# Review of a minibinder against a Pseudonocardiaceae PD-(D/E)XK protein

The target was a PD-(D/E)XK endonuclease-like domain-containing protein from Pseudonocardiaceae.

Target sequence: MFRAKQYLESTTHLQLPWTAYDHESMCKRQRLDGSKKVYDLSGYFLGQRRHPLLVEAKKYSVVGSQAAMYTEYLADIYSVTARAHQNDMDDDAEFMWVTWHPFSQNNWAKLTHHEYVREAVREHAERLKLRTGEGGVEIDDELCRLVSTRLWLLVLSDRQHELVLSPEELKLAMMNLKRDGA

Starting binder sequence: MKVKIFDEDGNVLAEIDSEDYGADTNRFWVEEDDEKVTVYIELEDGEIISATVDNNGKDIFIDIFFYE

Predicted structure:
Amino acid sequence: MFRAKQYLESTTHLQLPWTAYDHESMCKRQRLDGSKKVYDLSGYFLGQRRHPLLVEAKKYSVVGSQAAMYTEYLADIYSVTARAHQNDMDDDAEFMWVTWHPFSQNNWAKLTHHEYVREAVREHAERLKLRTGEGGVEIDDELCRLVSTRLWLLVLSDRQHELVLSPEELKLAMMNLKRDGA
Amino acid sequence: MKVKIFDEDGNVLAEIDSEDYGADTNRFWVEEDDEKVTVYIELEDGEIISATVDNNGKDIFIDIFFYE
């Protein structure tokens, strides 16, 4: 979690000032059924069009479960986004999955595609209370496409610390981006 | 910018908008502890406006909308 924050703030147009430990209210979103999803980190994109980013970081995942956890994450961000649309409260939030252990090699190119999102939602339809009275599932394909455009998949390695800006270099970059918050 | 703070039922507990003060700013910060959450917005002239809500045992959600 800390290494993902350090890398992203030092090498990209992101500010991630909130962790679930320090600022839980900034790291949680409500799903369609009213329950909450808590992310590891949150913040926003810098520049002219600032908007939120919610980050899940998996550095020390236990064996064999990352693909299933990622599928669950896709279903959750679909539900969070759907709820925001229903309530006219969509703030254009985007979502990132950060891992140090690539997974699903045969599906890698498809992991952010709208069809993969749709299948993830179908798999979790009962948990997300999406089943109809007939036992079918209604999935909004346009919403899957929207989620796909707001989804980031990032793979890090230990050597990427060599690309991190110094605090002074980062300060100069932030001045040009009118960075606020935290 | 605009900040909305709401509860589990969708009730807006607080709303603060820099445009109500004739400003469009992205300078803000959040303070959160076990009892409350406060969002501060610094206006272009240095004036600070804020919204505070109780955090006691209820889930509180915060949306931030940046104007372009």
């Amino acid at each position: 979690m800390f290494r993902a924050k350090q890398y992203l703030e030092s090498t990209t147009h992101l500010q991630l000032p909130w962790t679930a430990y320090d600022h839980e209210s900034m790291c949680k979103r409500q799903r369609l059924d009213g329950s909450k999803k808590v992310y590891d980190l949150s913040g926003y994109f810098l520049g002219q069009r600032r908007h939120p980013l919610l980050v899940e970081a998996k550095k020390y995942s236990v064996v064999g479960s990352q693909a299933a956890m990622y599928t669950e994450y896709l279903a959750d961000i679909y539900s969070v986004t759907a709820r925001a649309h229903q309530n006219d409260m969509d703030d254009d939030a985007e979502f990132m999955w950060v891992t140090w252990h690539p997974f699903s090699q045969n599906n890698w190119a498809k992991l952010t595609h709208h069809e993969y999102v749709r299948e993830a939602v179908r798999e979790h339809a009962e948990r997300l209370k999406l089943r109809t009275g007939e036992g079918g599932v209604e999935i909004d394909d346009e919403l899957c496409r929207l989620v796909s455009t707001r989804l980031w998949l990032l793979v890090l390695s230990d050597r990427q610390h060599e690309l991190v800006l110094s605090p002074e270099e980062l300060k100069l970059a932030m001045m040009n981006l009118k960075r606020d918050g935290a | 910018m605009k900040v909305k703070i709401f509860d589990e039922d969708g009730n807006v507990l607080a709303e603060i908008d820099s445009e109500d003060y004739g400003a469009d700013t992205n300078r803000f910060w959040v303070e959160e502890d076990d009892e409350k959450v406060t969002v501060y917005i610094e206006l272009e002239d240095g004036e600070i406006i804020s919204a505070t809500v109780d955090n006691n045992g209820k889930d509180i959600f915060i949306d931030i909308f940046f104007y372009e």

All structures were computed, and the effect of each change was inferred from the predicted interface rather than measured.

Step 1. The Phe61Leu + Glu68Arg variant, set against the starting design, was predicted to be a far weaker binder. Binder Phe61 had rested against target Lys28, Arg29, Gln30 and Lys36, while Glu68 only grazed target Gln48. The variant could not be placed reliably on the target. Losing a broad ring against those long side chains was a plausible cause, though neither change was tested alone. The start remained the working design.

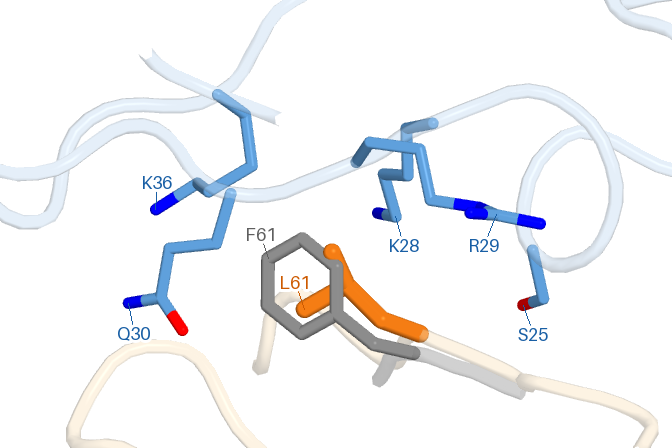
Phe61Leu, with the old side chain in gray, the new one in orange, and target residues including Lys28, Arg29, Gln30 and Lys36 in blue. The close-ups each come from a single predicted structure, whose polar contacts are dashed; the text goes by what most predictions agree on, which may be fewer bonds.

Step 2. In this binder, Asp59Gln + Ile62His sharply reduced predicted binding. Binder Asp59 had formed salt bridges with target Lys28 and Lys36, and Ile62 had lain against target Ser25 and Met26. No dependable complex emerged. Either removing the negative charge or putting a polar ring beside the methionine could have been responsible, and both changes were dropped.

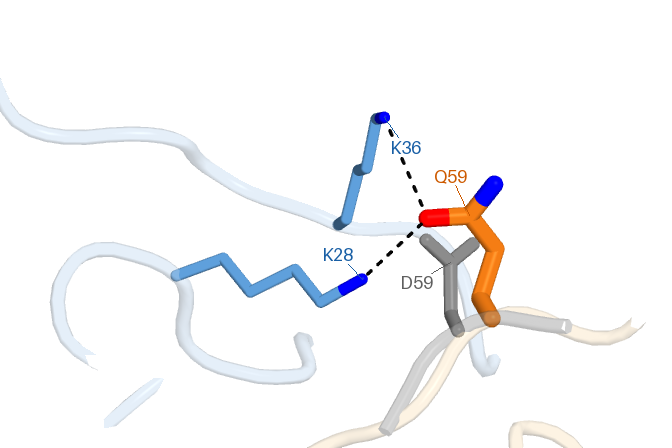
Asp59Gln beside target Lys28 and Lys36.

Step 3. The takeaway for Ile62Val + Glu68Asn was that predicted binding improved. In the binder's sixth strand, the smaller Val62 kept the contact with target Met26 and made a backbone-to-backbone hydrogen bond with Ser25, perhaps because the strand could approach more closely. At the binder's tip, Asn68 exchanged a glancing contact with target Gln48 for packing against Arg49 and a hydrogen bond to the Arg50 backbone. Either change could have helped, and both entered the working design.

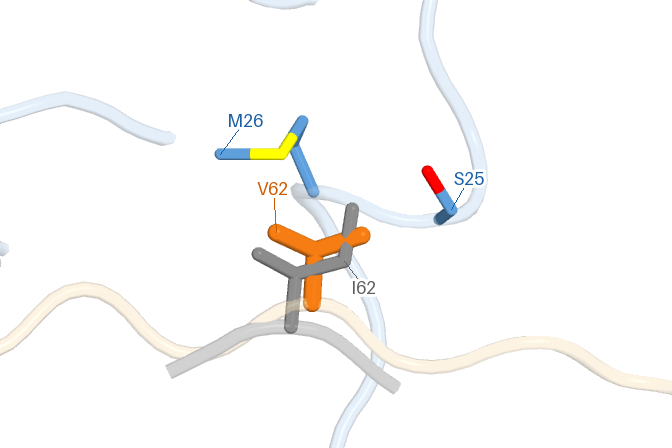
Ile62Val beside target Ser25 and Met26.

Step 4. The Ile64Met variant's predicted affinity was about maintained. Binder Ile64 had touched target Met26, and the longer methionine also reached Trp18, Tyr44 and Pro52. However, binder Phe28 traded target Tyr44 for Met26, and binder Asn26 left target Arg50. The gains and losses may have cancelled, and Ile64 stayed.

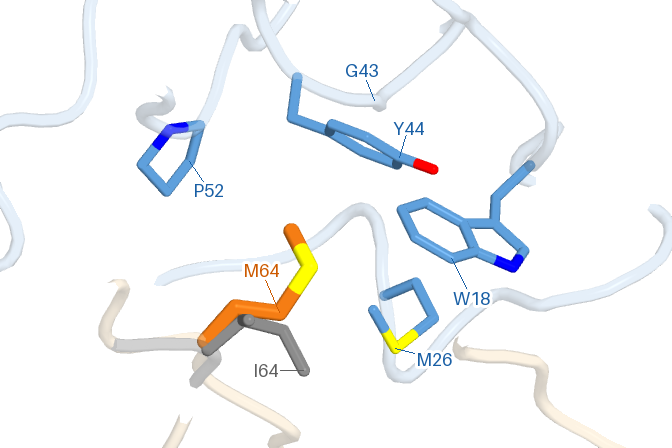
Ile64Met among target Trp18, Met26, Tyr44 and Pro52.

Step 5. Relative to the working design, Phe28Ala + Ile60Met reduced modelled binding. Phe28, in the binder's third strand, had leaned on target Trp18 and Tyr44, which alanine scarcely reached. Binder Val30 also lost its Trp18 contact and its backbone hydrogen bond to target His23. Position 60, previously marginal, gained a backbone hydrogen bond to target Lys28. The lost aromatic packing was the likelier cause, and neither change was kept.

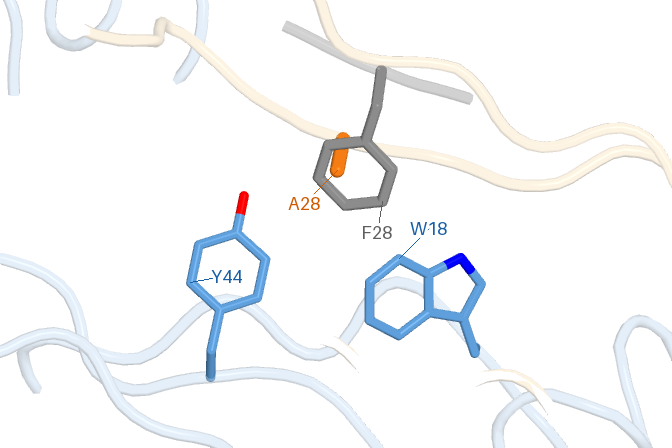
Phe28Ala facing target Trp18 and Tyr44.

Step 6. The Asp63Tyr variant, set against the working design, was predicted to be a stronger binder. Binder Asp63 had made a salt bridge with target Arg29 but sat near the like charge of Asp91. Tyrosine lay against both and against target Met89, while binder Val62 gained a backbone hydrogen bond to Arg29. Relieving repulsion and adding a ring's surface apparently outweighed the salt bridge. Tyr63 was carried forward.

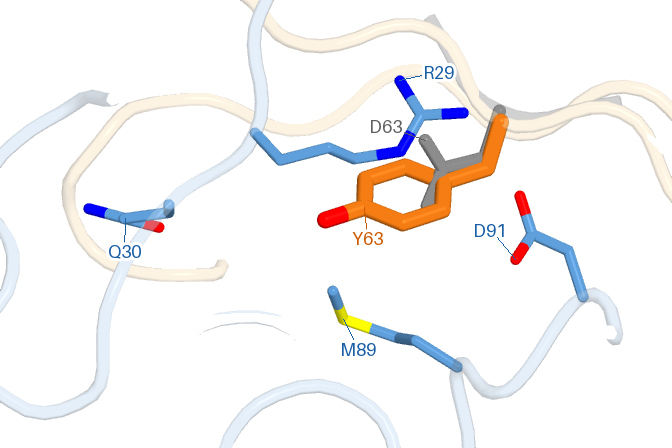
Asp63Tyr among target Arg29, Gln30, Met89 and Asp91.

Step 7. In this binder, Phe61Tyr did not appreciably alter predicted binding. Both rings met target Lys28, Arg29, Gln30 and Lys36, suggesting that this polar patch had room for a hydroxyl but gained little from it. The working design retained Phe61.

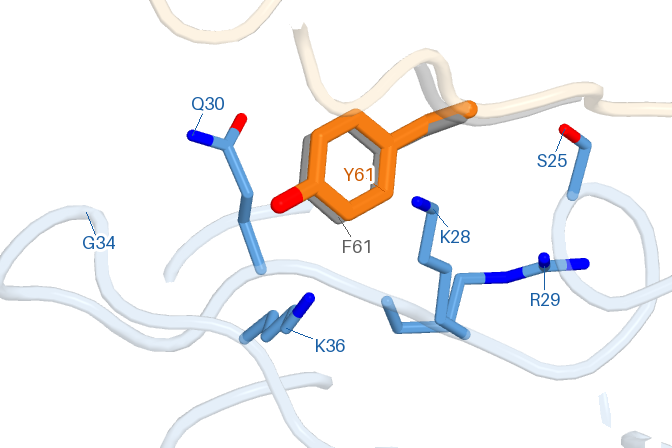
Phe61Tyr with target Lys28, Arg29, Gln30 and Lys36.

Step 8. For Ile64Leu + Phe66Val, the takeaway was that computed binding deteriorated. Leucine at binder position 64 met target Trp18 and Met26, as isoleucine had. In the following loop, Phe66 had spanned target Tyr44, Arg50, His51 and Pro52, whereas valine reached only Arg50. Binder Asn68 also lost its hydrogen bond to that arginine's backbone. The contacts pointed to valine being too small, without clearing leucine. The pair was set aside.

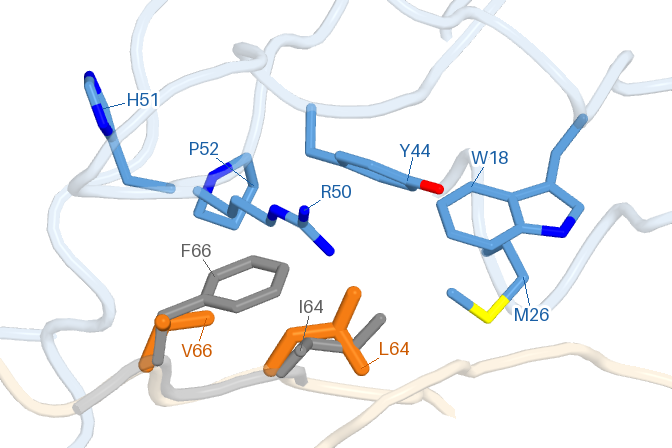
Ile64Leu + Phe66Val with target Trp18, Met26, Tyr44, Arg50, His51 and Pro52.

Step 9. The Val62Trp + Phe66Tyr variant's predicted affinity decreased greatly. Binder Trp62 still touched target Ser25 and Met26, but without valine's backbone hydrogen bonds to Ser25 and Arg29. The binder shifted, and its ring at 66 left target Tyr44, His51 and Pro52 to lie along Gln48, Arg49 and Arg50. Bulk at 62 may have levered the strand away, though the tyrosine's share was unknown. Neither change was adopted.

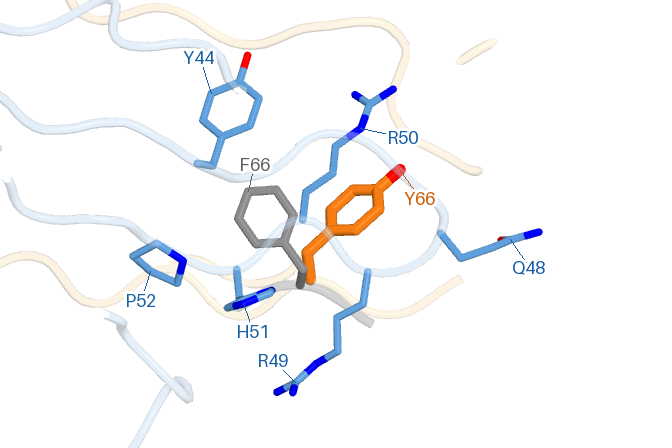
Phe66Tyr with target Tyr44 and the loop from Gln48 to Pro52.

Step 10. What Glu32Tyr did to predicted binding was reduce it. Binder Glu32 had hydrogen-bonded to the side chain and backbone of target Ser25. Tyrosine kept such bonds and also reached target Asp22, Glu24 and Met26, but the backbone hydrogen bonds from binder Val30 to target His23 and from binder Val62 to target Arg29 disappeared. The ring may have bought local contact at the cost of the overall fit. Glu32 stayed.

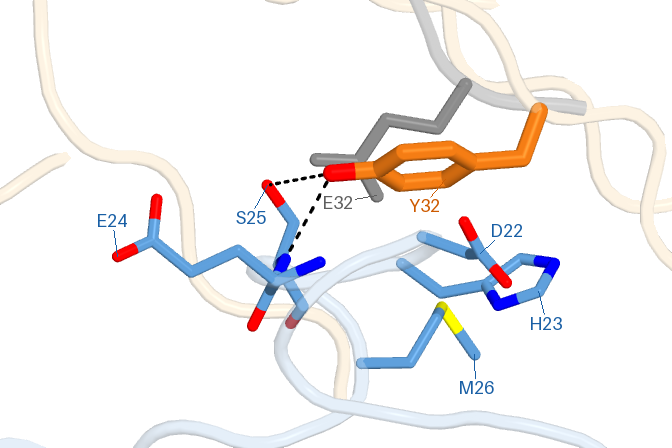
Glu32Tyr along target Asp22 to Met26.

Step 11. Set against the working design, Phe28Val + Glu32His was predicted to be a weaker binder. Binder Val28 still met target Trp18 and Tyr44, with a smaller side chain. His32 kept a hydrogen bond to the target Ser25 side chain but lost the one to its backbone, and binder Val30 lost its bond to target His23. A carboxylate may suit that helical backbone better, although the two changes could not be separated. Both were discarded.

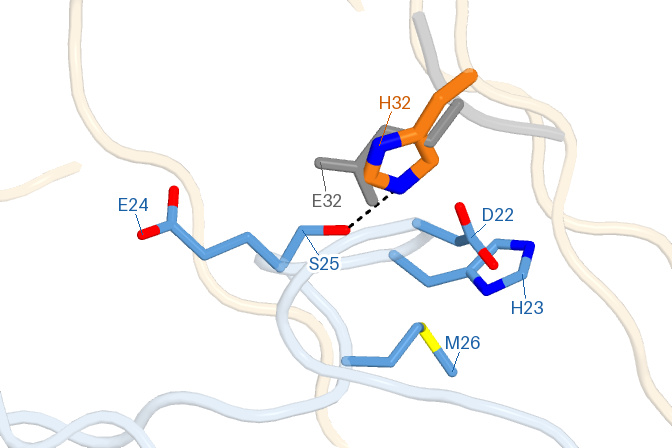
Glu32His along target Asp22 to Met26.

Step 12. In this binder, Ile60Glu + Phe61Trp severely reduced modelled binding. Binder Ile60 had touched target Ser25, and Phe61 had covered target Lys28, Arg29, Gln30 and Lys36. The variant's placement was too uncertain to read new contacts. A charge near target Glu24 or an oversized ring might each have interfered, and the working design stood.

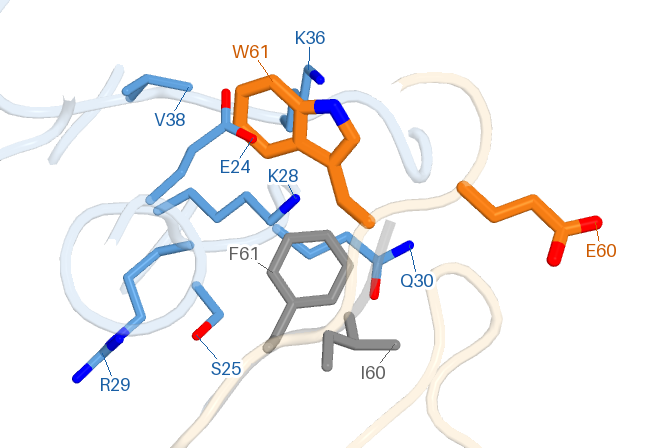
Ile60Glu + Phe61Trp laid onto the working design's pose, near target Glu24, Ser25, Lys28, Arg29, Gln30 and Lys36.

Step 13. The takeaway for Phe61Trp + Asn68His was that predicted binding deteriorated badly. The binder docked differently: Trp61 left the target Lys28 patch for Leu163, Leu165 and Glu169, while His68 left target Arg49 and Arg50 for Glu94 and Trp152. A second large loss involving Trp61 suggested that it fitted the original site poorly, though it was never tried alone. The variant was dropped.

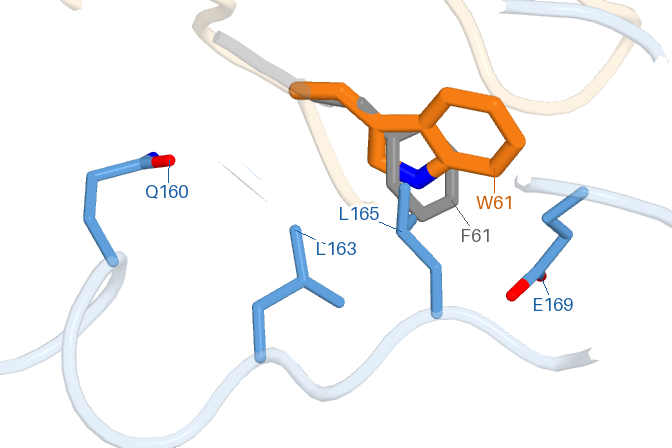
Phe61Trp near target Gln160, Leu163, Leu165 and Glu169, with the old binder laid onto the new pose.

Step 14. The Asp7Tyr + Ile60Tyr variant's computed affinity decreased steeply. Position 7, in the binder's first strand, only brushed target Gln30 before and after. Tyr60 stayed against target Ser25 and added a backbone hydrogen bond to Lys28, but binder Asp59 lost its packing on that lysine, and Val62 lost its backbone bonds to target Ser25 and Arg29. Crowding at 60 may have unseated the strand. Neither change was retained.

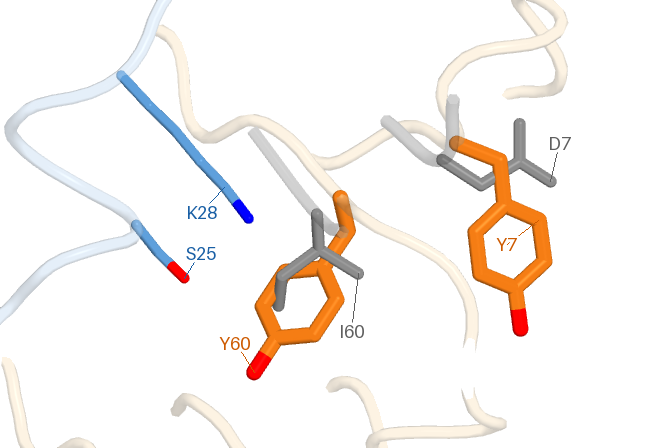
Asp7Tyr + Ile60Tyr, shown with target Ser25 and Lys28.

Step 15. Relative to the working design, Val37Gln lowered predicted binding. Both side chains, in the binder's fourth strand, made only slight contact with target Ser25, so direct contacts did not explain the result. Binder Val62 again lost its backbone bonds to target Ser25 and Arg29, hinting at an indirect effect through the binder's own packing. Val37 stayed.

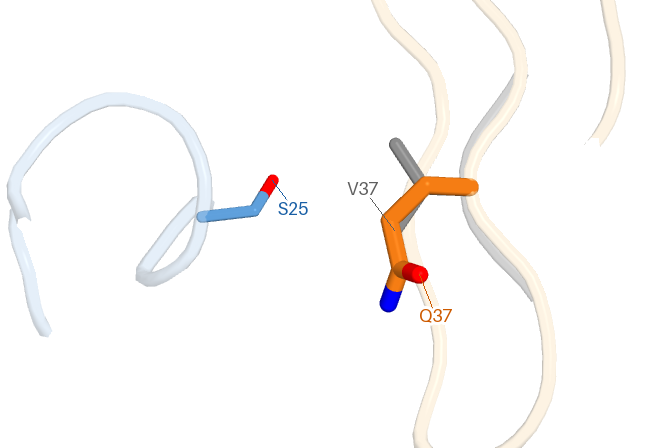
Val37Gln near target Ser25.

Step 16. The Phe6Met + Ile60Asp variant was predicted to be a far weaker binder than the working design. Binder Phe6 had rested on target Met89, and Ile60 on target Ser25. No trustworthy arrangement was found afterwards. The echo of step 12 suggested that an acid at 60 was unwelcome, but losing the ring at 6 may also have mattered. Both changes were rejected.

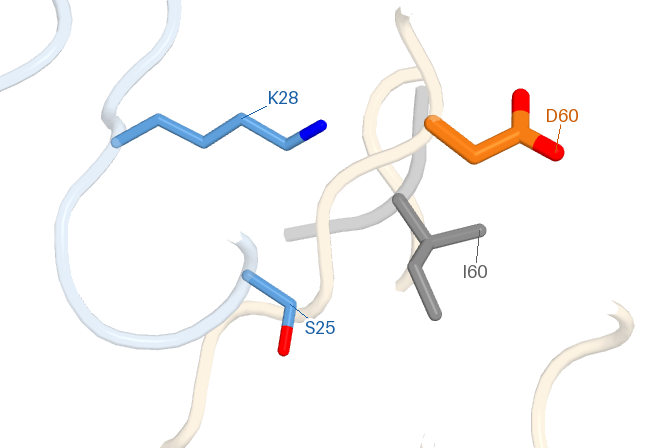
Ile60Asp laid onto the working design's pose, beside target Ser25 and Lys28.

Step 17. In this binder, Asn55Lys + Phe66Trp boosted predicted binding. Binder loop position 55 went from no consistent contact to grazing target Ser25. Trp66 met target Tyr44, Arg50, His51 and Pro52, as phenylalanine had, and its larger ring may have covered them more fully. Binder Ile60 gained a backbone hydrogen bond to target Ser25, while Val62 lost its bond to target Arg29, which therefore seemed dispensable. Credit could not be divided, and both changes were kept.

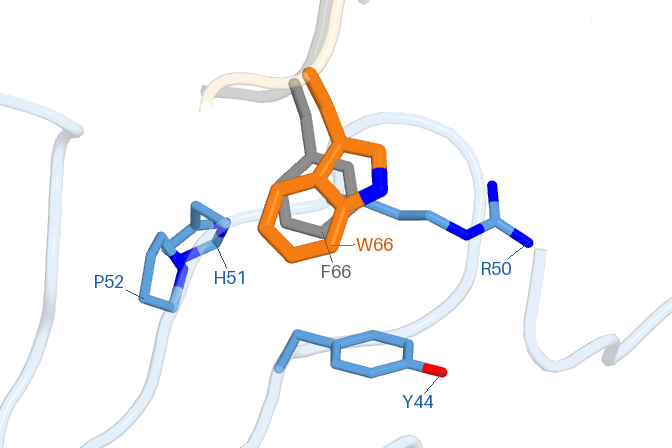
Phe66Trp against target Tyr44, Arg50, His51 and Pro52.

The best design carried Asn55Lys + Ile62Val + Asp63Tyr + Phe66Trp + Glu68Asn. It was predicted to bind far better than the start, with a confidently modelled interface.

Final binder sequence: MKVKIFDEDGNVLAEIDSEDYGADTNRFWVEEDDEKVTVYIELEDGEIISATVDKNGKDIFVYIFWYN

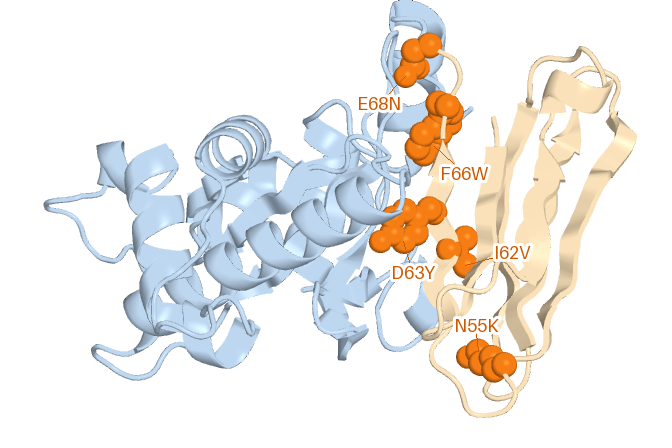
The final complex, with the target in pale blue, the binder in pale orange and the side chains that differ from the start as orange spheres.

The predictions favored an interface carried by binder residues 59 to 68. Its best form had acidic Asp59 at target Lys28 and Lys36, phenylalanine or tyrosine at 61, and compact Val62 with its backbone bonded to target Ser25. Tyrosine in place of an acid at 63, beside target Asp91, was the only gain traced to a single change. Isoleucine or methionine served at 64, against target Met26. A large aromatic at 66 and asparagine at 68 suited the target loop around Arg50. Support came from binder Phe28 and Val30 on target Trp18, binder Glu32 at target Ser25, and binder Phe6 and Phe65 on target Met89.

The predictions disfavored tyrosine at binder position 32 and glutamine at 37. On the weaker evidence of paired changes, they also argued against small side chains at 28 and 66, a neutral residue at 59, acids or tyrosine at 60, leucine or tryptophan at 61, and rings at 62. Reaching more target residues was not enough by itself: the favored designs added side-chain surface while leaving the sixth strand's backbone seated against target Ser25.